The target is ribosome maturation factor RimP from an unclassified Ekhidna.

Target sequence: MYGNLEEEKTKELIKSVLKNHKDLFLVDVKIKGAFGNRKLLVFVDADADLTIDRCGKLNREIGNKLEETDLIDGKYTLEVSSPGLDFPLEKIRQYKKNIGRQLIVNLKNGQKLEGKLKKISEEYITLAVKEEIKNISRNEVEKSIIKVLFK

Starting minibinder: SSPSYLRIRLRAEPDEDEDDDEVERKLISALKNLLRELGINEKDSTVTFTRDRDGGRRRRDDDDDDDDDDNRLRLNFSIPTLSDETQVIDIDLN

A model of the two together, with the target as the first chain:
Amino acid sequence: MYGNLEEEKTKELIKSVLKNHKDLFLVDVKIKGAFGNRKLLVFVDADADLTIDRCGKLNREIGNKLEETDLIDGKYTLEVSSPGLDFPLEKIRQYKKNIGRQLIVNLKNGQKLEGKLKKISEEYITLAVKEEIKNISRNEVEKSIIKVLFK
Amino acid sequence: SSPSYLRIRLRAEPDEDEDDDEVERKLISALKNLLRELGINEKDSTVTFTRDRDGGRRRRDDDDDDDDDDNRLRLNFSIPTLSDETQVIDIDLN
């Protein structure tokens, strides 16, 4: 899935910035817009909590690095965001920080499961569904999102 | 499938004497103060910093006419709510 060289180079640049921030990780990068007027959407998360202050610092550090390298030609907008609750879980670090949360898991076979996330490994997610523990192969998962609960 | 949100959107135009770090701190401080007053925890929120930038080719005369106002830094906060409608609070500093 390597169709966009700009995105790959931007990911590499961002990962180099994050080397000084071991508890932070890149979730995704999207580059949109017309040539010479791009919009860079950068999603970064933390193993614990990503504070507002750190998100702002990252925006400046990433932006400064982009200017130093001239990676993006012309005008562009840089957006650095924490993922919201409705951002899908894909990386193990995203799952790990959400152990104990209720998930909605869509399987590739069309089946939909709701359960409390108990454990994550390279190969499986473990959900408590009602009173039953289910181990689900990560290869069978199409999409996992946090179920918003209001109390 | 679309939840309702509370959104807080902050912007600031720097004075000639302010650098980007000072503007950033003002935006962050204002947001934190508002969240405290509203009793809102930032956990599970989406926080977005948006910054307009130029690559290496900012010498065009026709660039003086950017669309609306030049907002170099904006801070957007979004959190899901139980409300039936999305609520937006817009704050201009200065």

All structures and binding outcomes here are computed, not measured.

## Step 1: F49S, R53M, R58D

The binder's Phe49 rests on the target's Ile52, Cys55, Gly56 and Asn59. Its Arg53 forms a salt bridge with target Glu67, and its Arg58 lies near target Lys75. The variant ranks about level with the start, which remains the incumbent, or best design so far. Ser49 hydrogen-bonds to Asn59, Met53 lies against Glu67, and Asp58 finds no partner. Positions 49 and 53 keep their strand-to-strand backbone bonds, which may explain the tolerance.

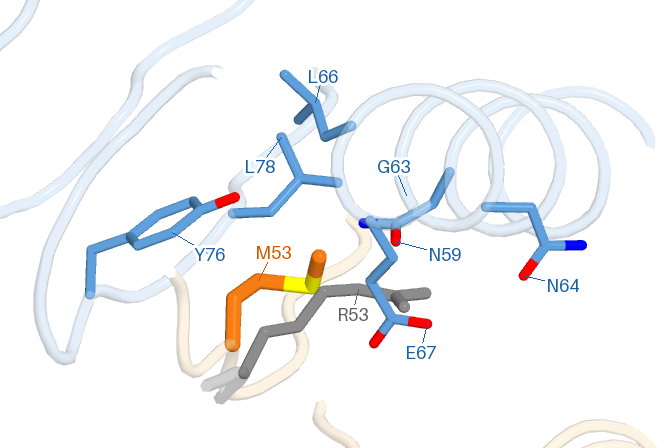
R53M near target Glu67, Tyr76 and Leu78, with the old side chain gray, the new orange and the target blue. Only one of the repeated predictions is pictured each time, with dashes for its possible hydrogen bonds; the text follows the consensus of the predictions, so the two can differ.

## Step 2: Y5D, S45T, F49L

Binder Tyr5 hydrogen-bonds to target Asp86, the backbone of binder Ser45 bonds to target Ser82, and Phe49 covers a target helix. This design ranks far lower. It cannot be placed reliably on the target, so no contacts explain the drop.

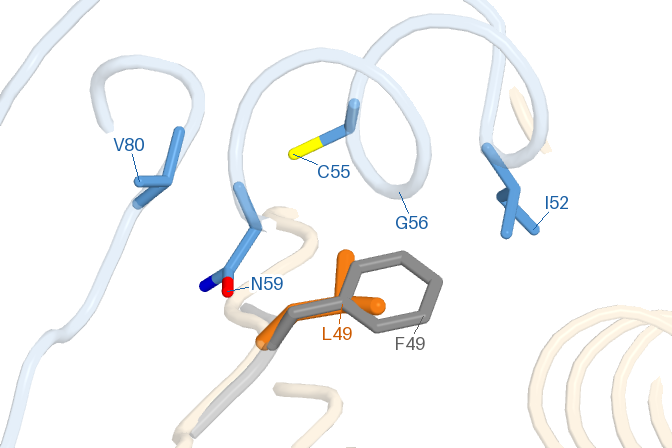
F49L beside target Ile52, Cys55 and Asn59.

## Step 3: D52S, D54Y

The binder's Asp52 hydrogen-bonds to target Thr77, while its loop residue Asp54 only grazes the surface. Predicted binding hardly moves. Ser52 gives up the bond and Tyr54 leans on target Lys75; the changes may be minor or may cancel.

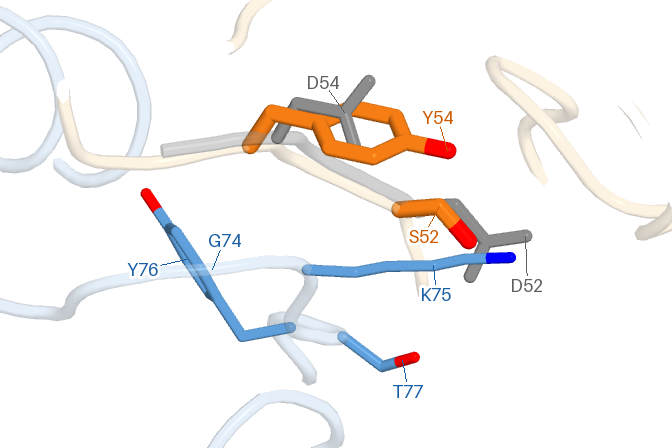
D54Y and D52S by target Lys75, Tyr76 and Thr77.

## Step 4: T50S, G55Y

Binder Thr50 touches target Glu79, and binder Gly55 shares a backbone bond with target Gly74. By the model, the variant is about as likely to bind. Ser50 hydrogen-bonds to Glu79, and Tyr55 exchanges the backbone bond for contact with target Asp73 and Gly74, apparently an even trade overall.

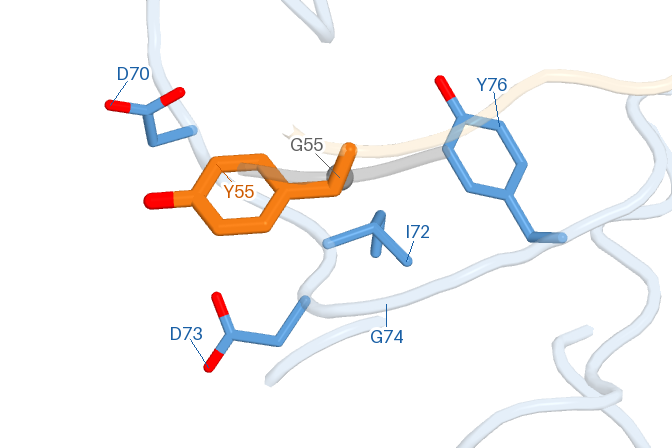
G55Y near target Asp73 and Gly74.

## Step 5: D52Q, R58W

These mutations replace the aspartate bonded to target Thr77 and the arginine near the like-charged target Lys75. The ranking is essentially unchanged. Gln52 loses the bond, while Trp58 settles against target Phe35, Asp73 and Gly74. Added loop contact seems to offer little.

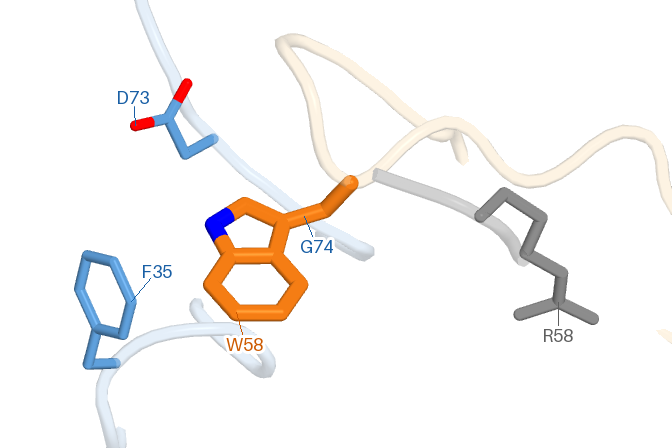
R58W by target Phe35, Asp73 and Gly74, with the old binder overlaid on the new pose.

## Step 6: D44S, D66E, L75F

Binder Asp44, in a loop, touches target Leu85 and pairs with target Arg101. The binder's Asp66 has no stable contact, and its Leu75 brushes target Ile52. The result is expected to be a much weaker binder. None of the new residues holds a target contact. The lost salt bridge is a plausible cause, though Phe75 could also disturb the binder's fold.

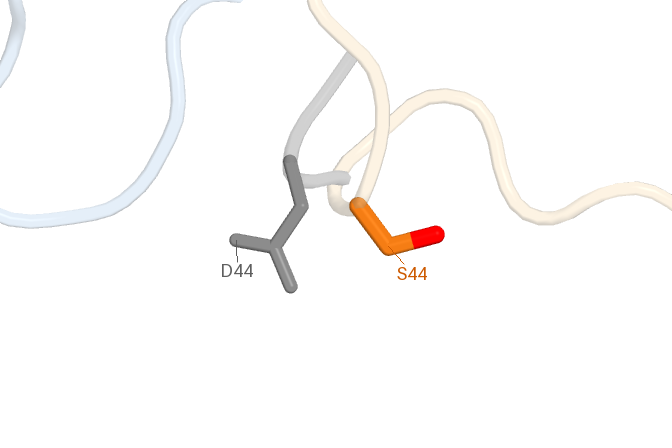
D44S, with the old binder overlaid on the new pose and no target residue near enough to draw.

## Step 7: R51K, T81I

Binder Arg51 hydrogen-bonds to target Asn59 and pairs backbones with target Leu78; binder Thr81 scarcely reaches target Phe150. This variant ranks higher and becomes the incumbent. Lys51 keeps only the backbone bond, and Ile81 stays peripheral. Binder Glu24 now bonds to Asn59, and binder Pro80 meets target Val148. These indirect shifts may help, but neither mutation can be credited alone.

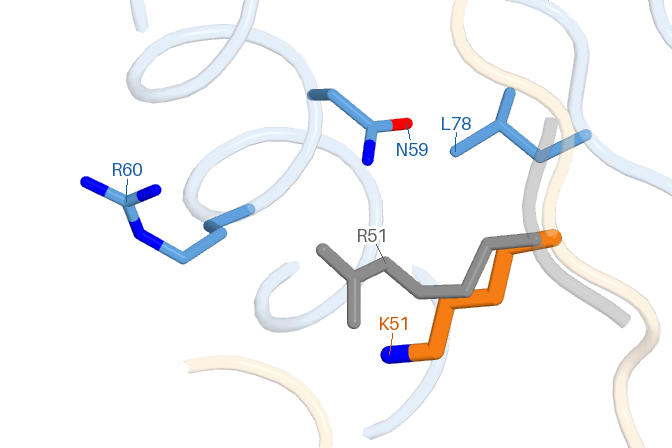
R51K among target Asn59, Arg60 and Leu78.

## Step 8: E24F, T48N

Glu24, on the binder's helix, bonds to target Asn59 and forms a salt bridge with target Arg60. Binder Thr48 hydrogen-bonds to target Ser81. The model finds the variant less likely to bind. Phe24 merely rests on Asn59, and Asn48 bonds to target Glu79 instead. A ring cannot replace a carboxylate's polar interactions, which probably contributes.

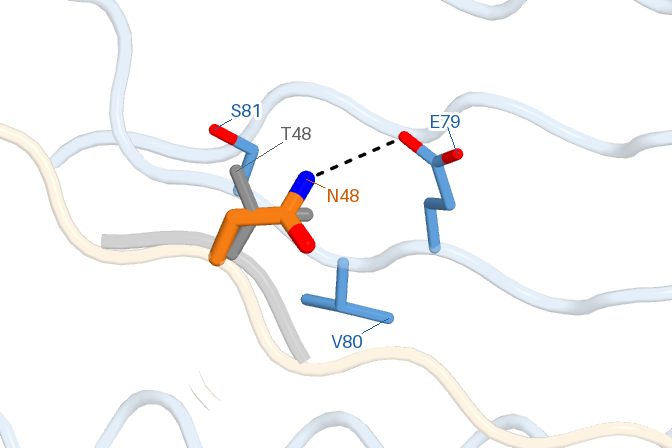
T48N opposite target Glu79, Val80 and Ser81.

## Step 9: L35K, R58W

The binder's helical Leu35 skims target Ile52, and its Arg58 has no lasting contact in the incumbent. The design ranks lower. Neither replacement gains a firm contact, but binder Glu24 and Glu42 lose hydrogen bonds to the target. Perhaps a charge at the formerly hydrophobic position 35 unsettles the helix.

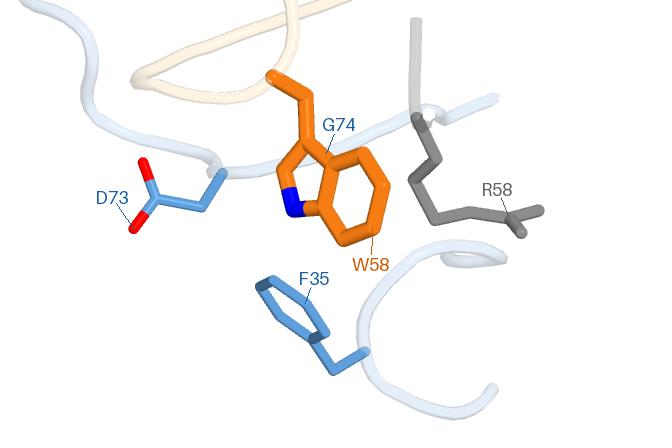
R58W with target Phe35, Asp73 and Gly74, the old binder superimposed on the new pose.

## Step 10: K32E, F49M, I81W

Binder Lys32 pairs with target Asp53, Phe49 lies on the target helix, and Ile81 is at the edge of target Phe150. A much weaker binder is predicted. Met49 keeps the helix contacts and Trp81 reaches Phe150, but Glu32 loses the salt bridge. Repulsion between Glu32 and Asp53 is one possible reason.

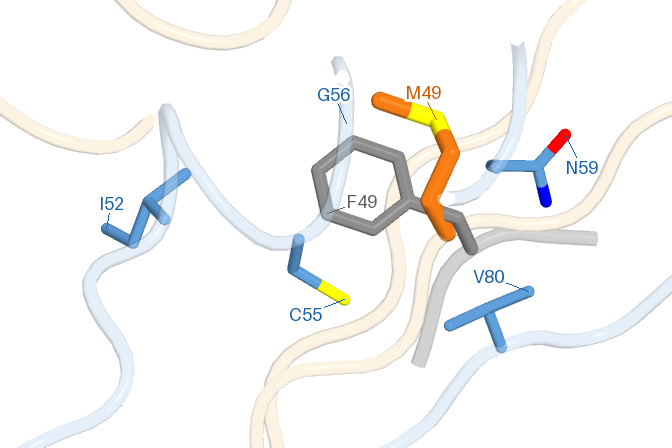
F49M against target Cys55, Gly56 and Asn59.

## Step 11: P3L, E24V, I81V

The binder's Pro3 and Ile81 lightly touch target Val148 and Phe150 respectively, while its Glu24 engages target Asn59 and Arg60. The variant ranks below the incumbent. Leu3 gains contact with Val148 and Val81 stays marginal, but Val24 loses both partners. Together with step 8, this suggests that the glutamate matters.

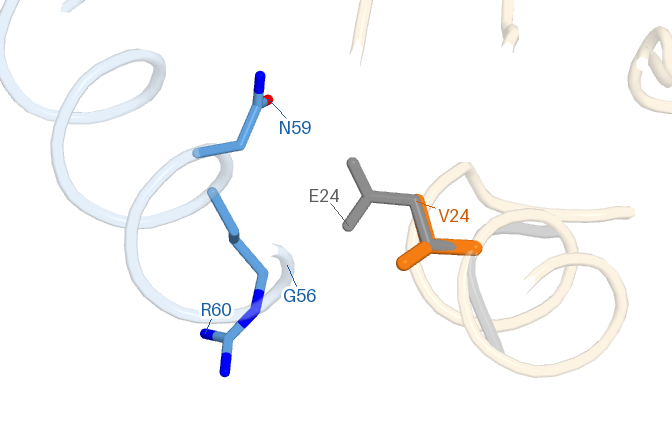
E24V near target Gly56, Asn59 and Arg60.

## Step 12: E42L, V47A, I81L

Binder Glu42 and Val47 both press against target Ile52, with Glu42 also bonding to its backbone; Ile81 grazes target Phe150. Binding becomes far less likely, by the model. Leu42 disengages, Ala47 retains only backbone bonds to target Ser82, and Leu81 remains marginal. A looser hold on Ile52 is the likely cost.

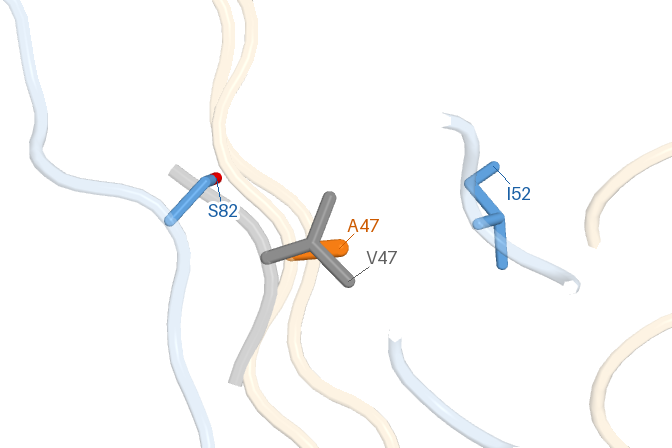
V47A beside target Ile52 and Ser82.

## Step 13: S45H, R53I, P80V

Binder Ser45 bonds through its backbone to target Ser82, Arg53 pairs with target Glu67, and Pro80 touches target Val148 and Phe150. This combination ranks much lower. His45 keeps its bond, Ile53 trades the salt bridge for packing, and Val80 loses Val148. Since step 1 tolerates losing that bridge, the cause may be isoleucine's branched shape or either companion mutation.

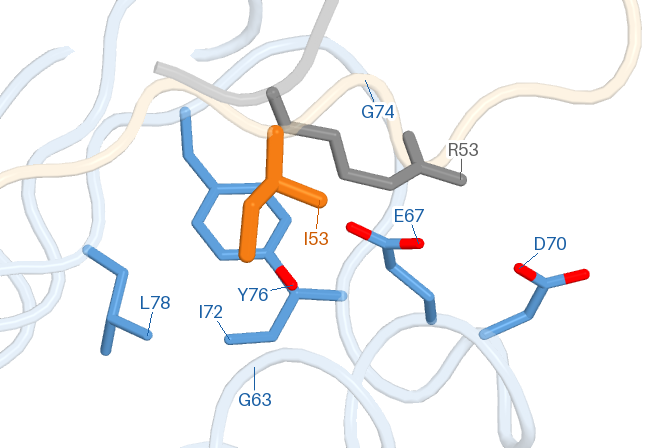
R53I among target Glu67, Tyr76 and Leu78.

## Step 14: I28V, K32L, L82P

On the binder's helix, Ile28 touches target Ile52 and Lys32 pairs with target Asp53; in a loop, Leu82 meets target Phe150. The design is expected to be a stronger binder and takes over as the incumbent. Val28 recedes, Leu32 moves onto Ile52, and Pro82 keeps Phe150. Hydrophobic cover may outweigh the lost salt bridge, though no mutation is tested alone.

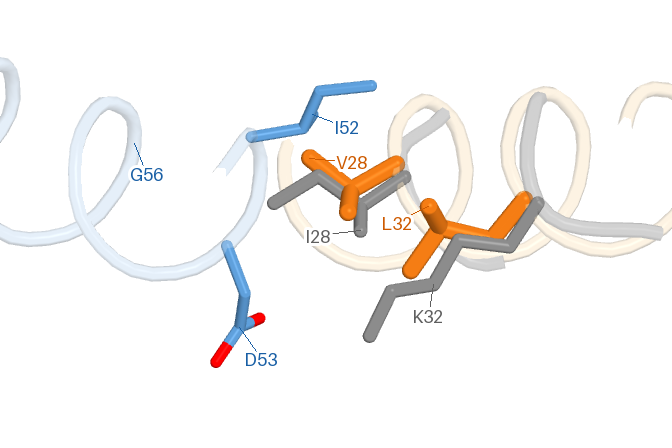
I28V and K32L by target Ile52 and Asp53.

## Step 15: R25Y, E42W, D44Q

Binder Arg25 sits against the like-charged target Arg60, Glu42 bonds to the backbone of target Ile52, and Asp44 pairs with target Arg101. The variant falls far down the ranking. Tyr25 loses contact, while Trp42 and Gln44 keep their packing without those polar bonds. As in steps 6 and 12, the loop's acids appear important.

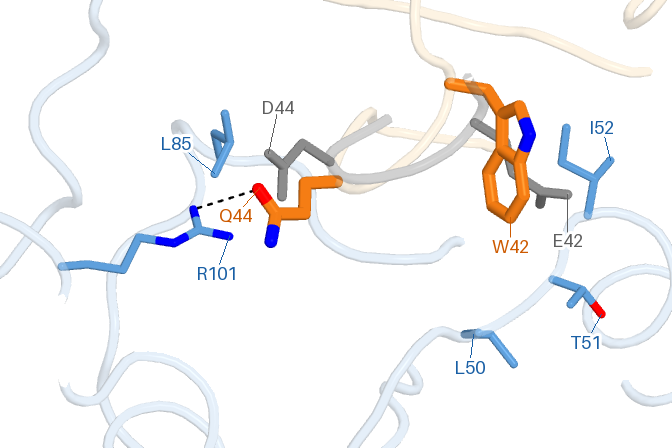
E42W and D44Q near target Thr51, Ile52, Leu85 and Arg101.

## Step 16: R53F, P82L

Binder Arg53 contacts target Glu67 and Tyr76, and Pro82 rests on target Phe150. The two designs rank about equally, so the incumbent stays. Phe53 loses the salt bridge but adds target Gly63 and Leu78, perhaps in compensation. Leu82 still meets Phe150.

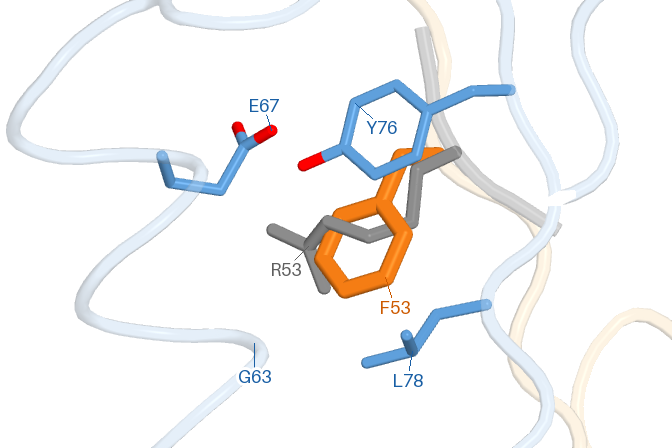
R53F with target Gly63, Glu67, Tyr76 and Leu78.

## What the predictions favor

The best design comes from step 14, carries I28V, K32L, R51K, T81I and L82P, and ranks far above the start.

Final sequence: SSPSYLRIRLRAEPDEDEDDDEVERKLVSALLNLLRELGINEKDSTVTFTKDRDGGRRRRDDDDDDDDDDNRLRLNFSIPIPSDETQVIDIDLN

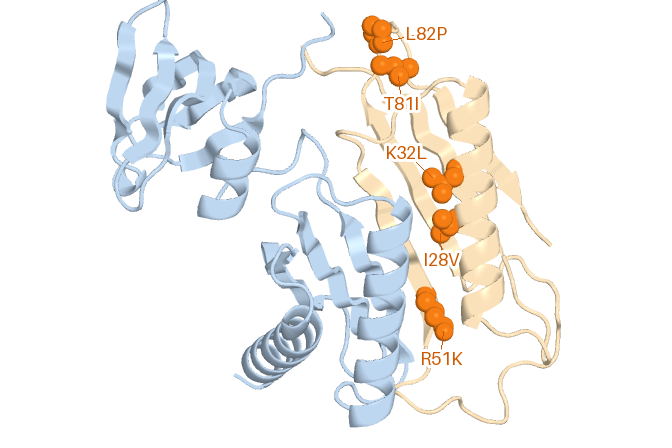
The final complex, with the target pale blue, the binder pale orange and mutated side chains as orange spheres.

The predictions favor a binder strand, spanning positions 47 to 53, whose backbone pairs with target Ser82, Val80, Leu78 and Tyr76. They also favor hydrophobic cover for target Ile52, supplied by binder Leu31, Leu32, Val47 and Phe77. Acids suit binder positions 24, 42 and 44, which face target Asn59 and Arg60, the Ile52 backbone, and Arg101 respectively. Binder position 53 accepts arginine, methionine or phenylalanine, while aromatics at 54, 55 and 58 bring no evident gain.

The designs predicted to bind less well suggest what to avoid in the binder: removing those acids, shrinking Val47, or placing glutamate at 32 or lysine at 35. Because every step combines mutations, each of these preferences remains an inference.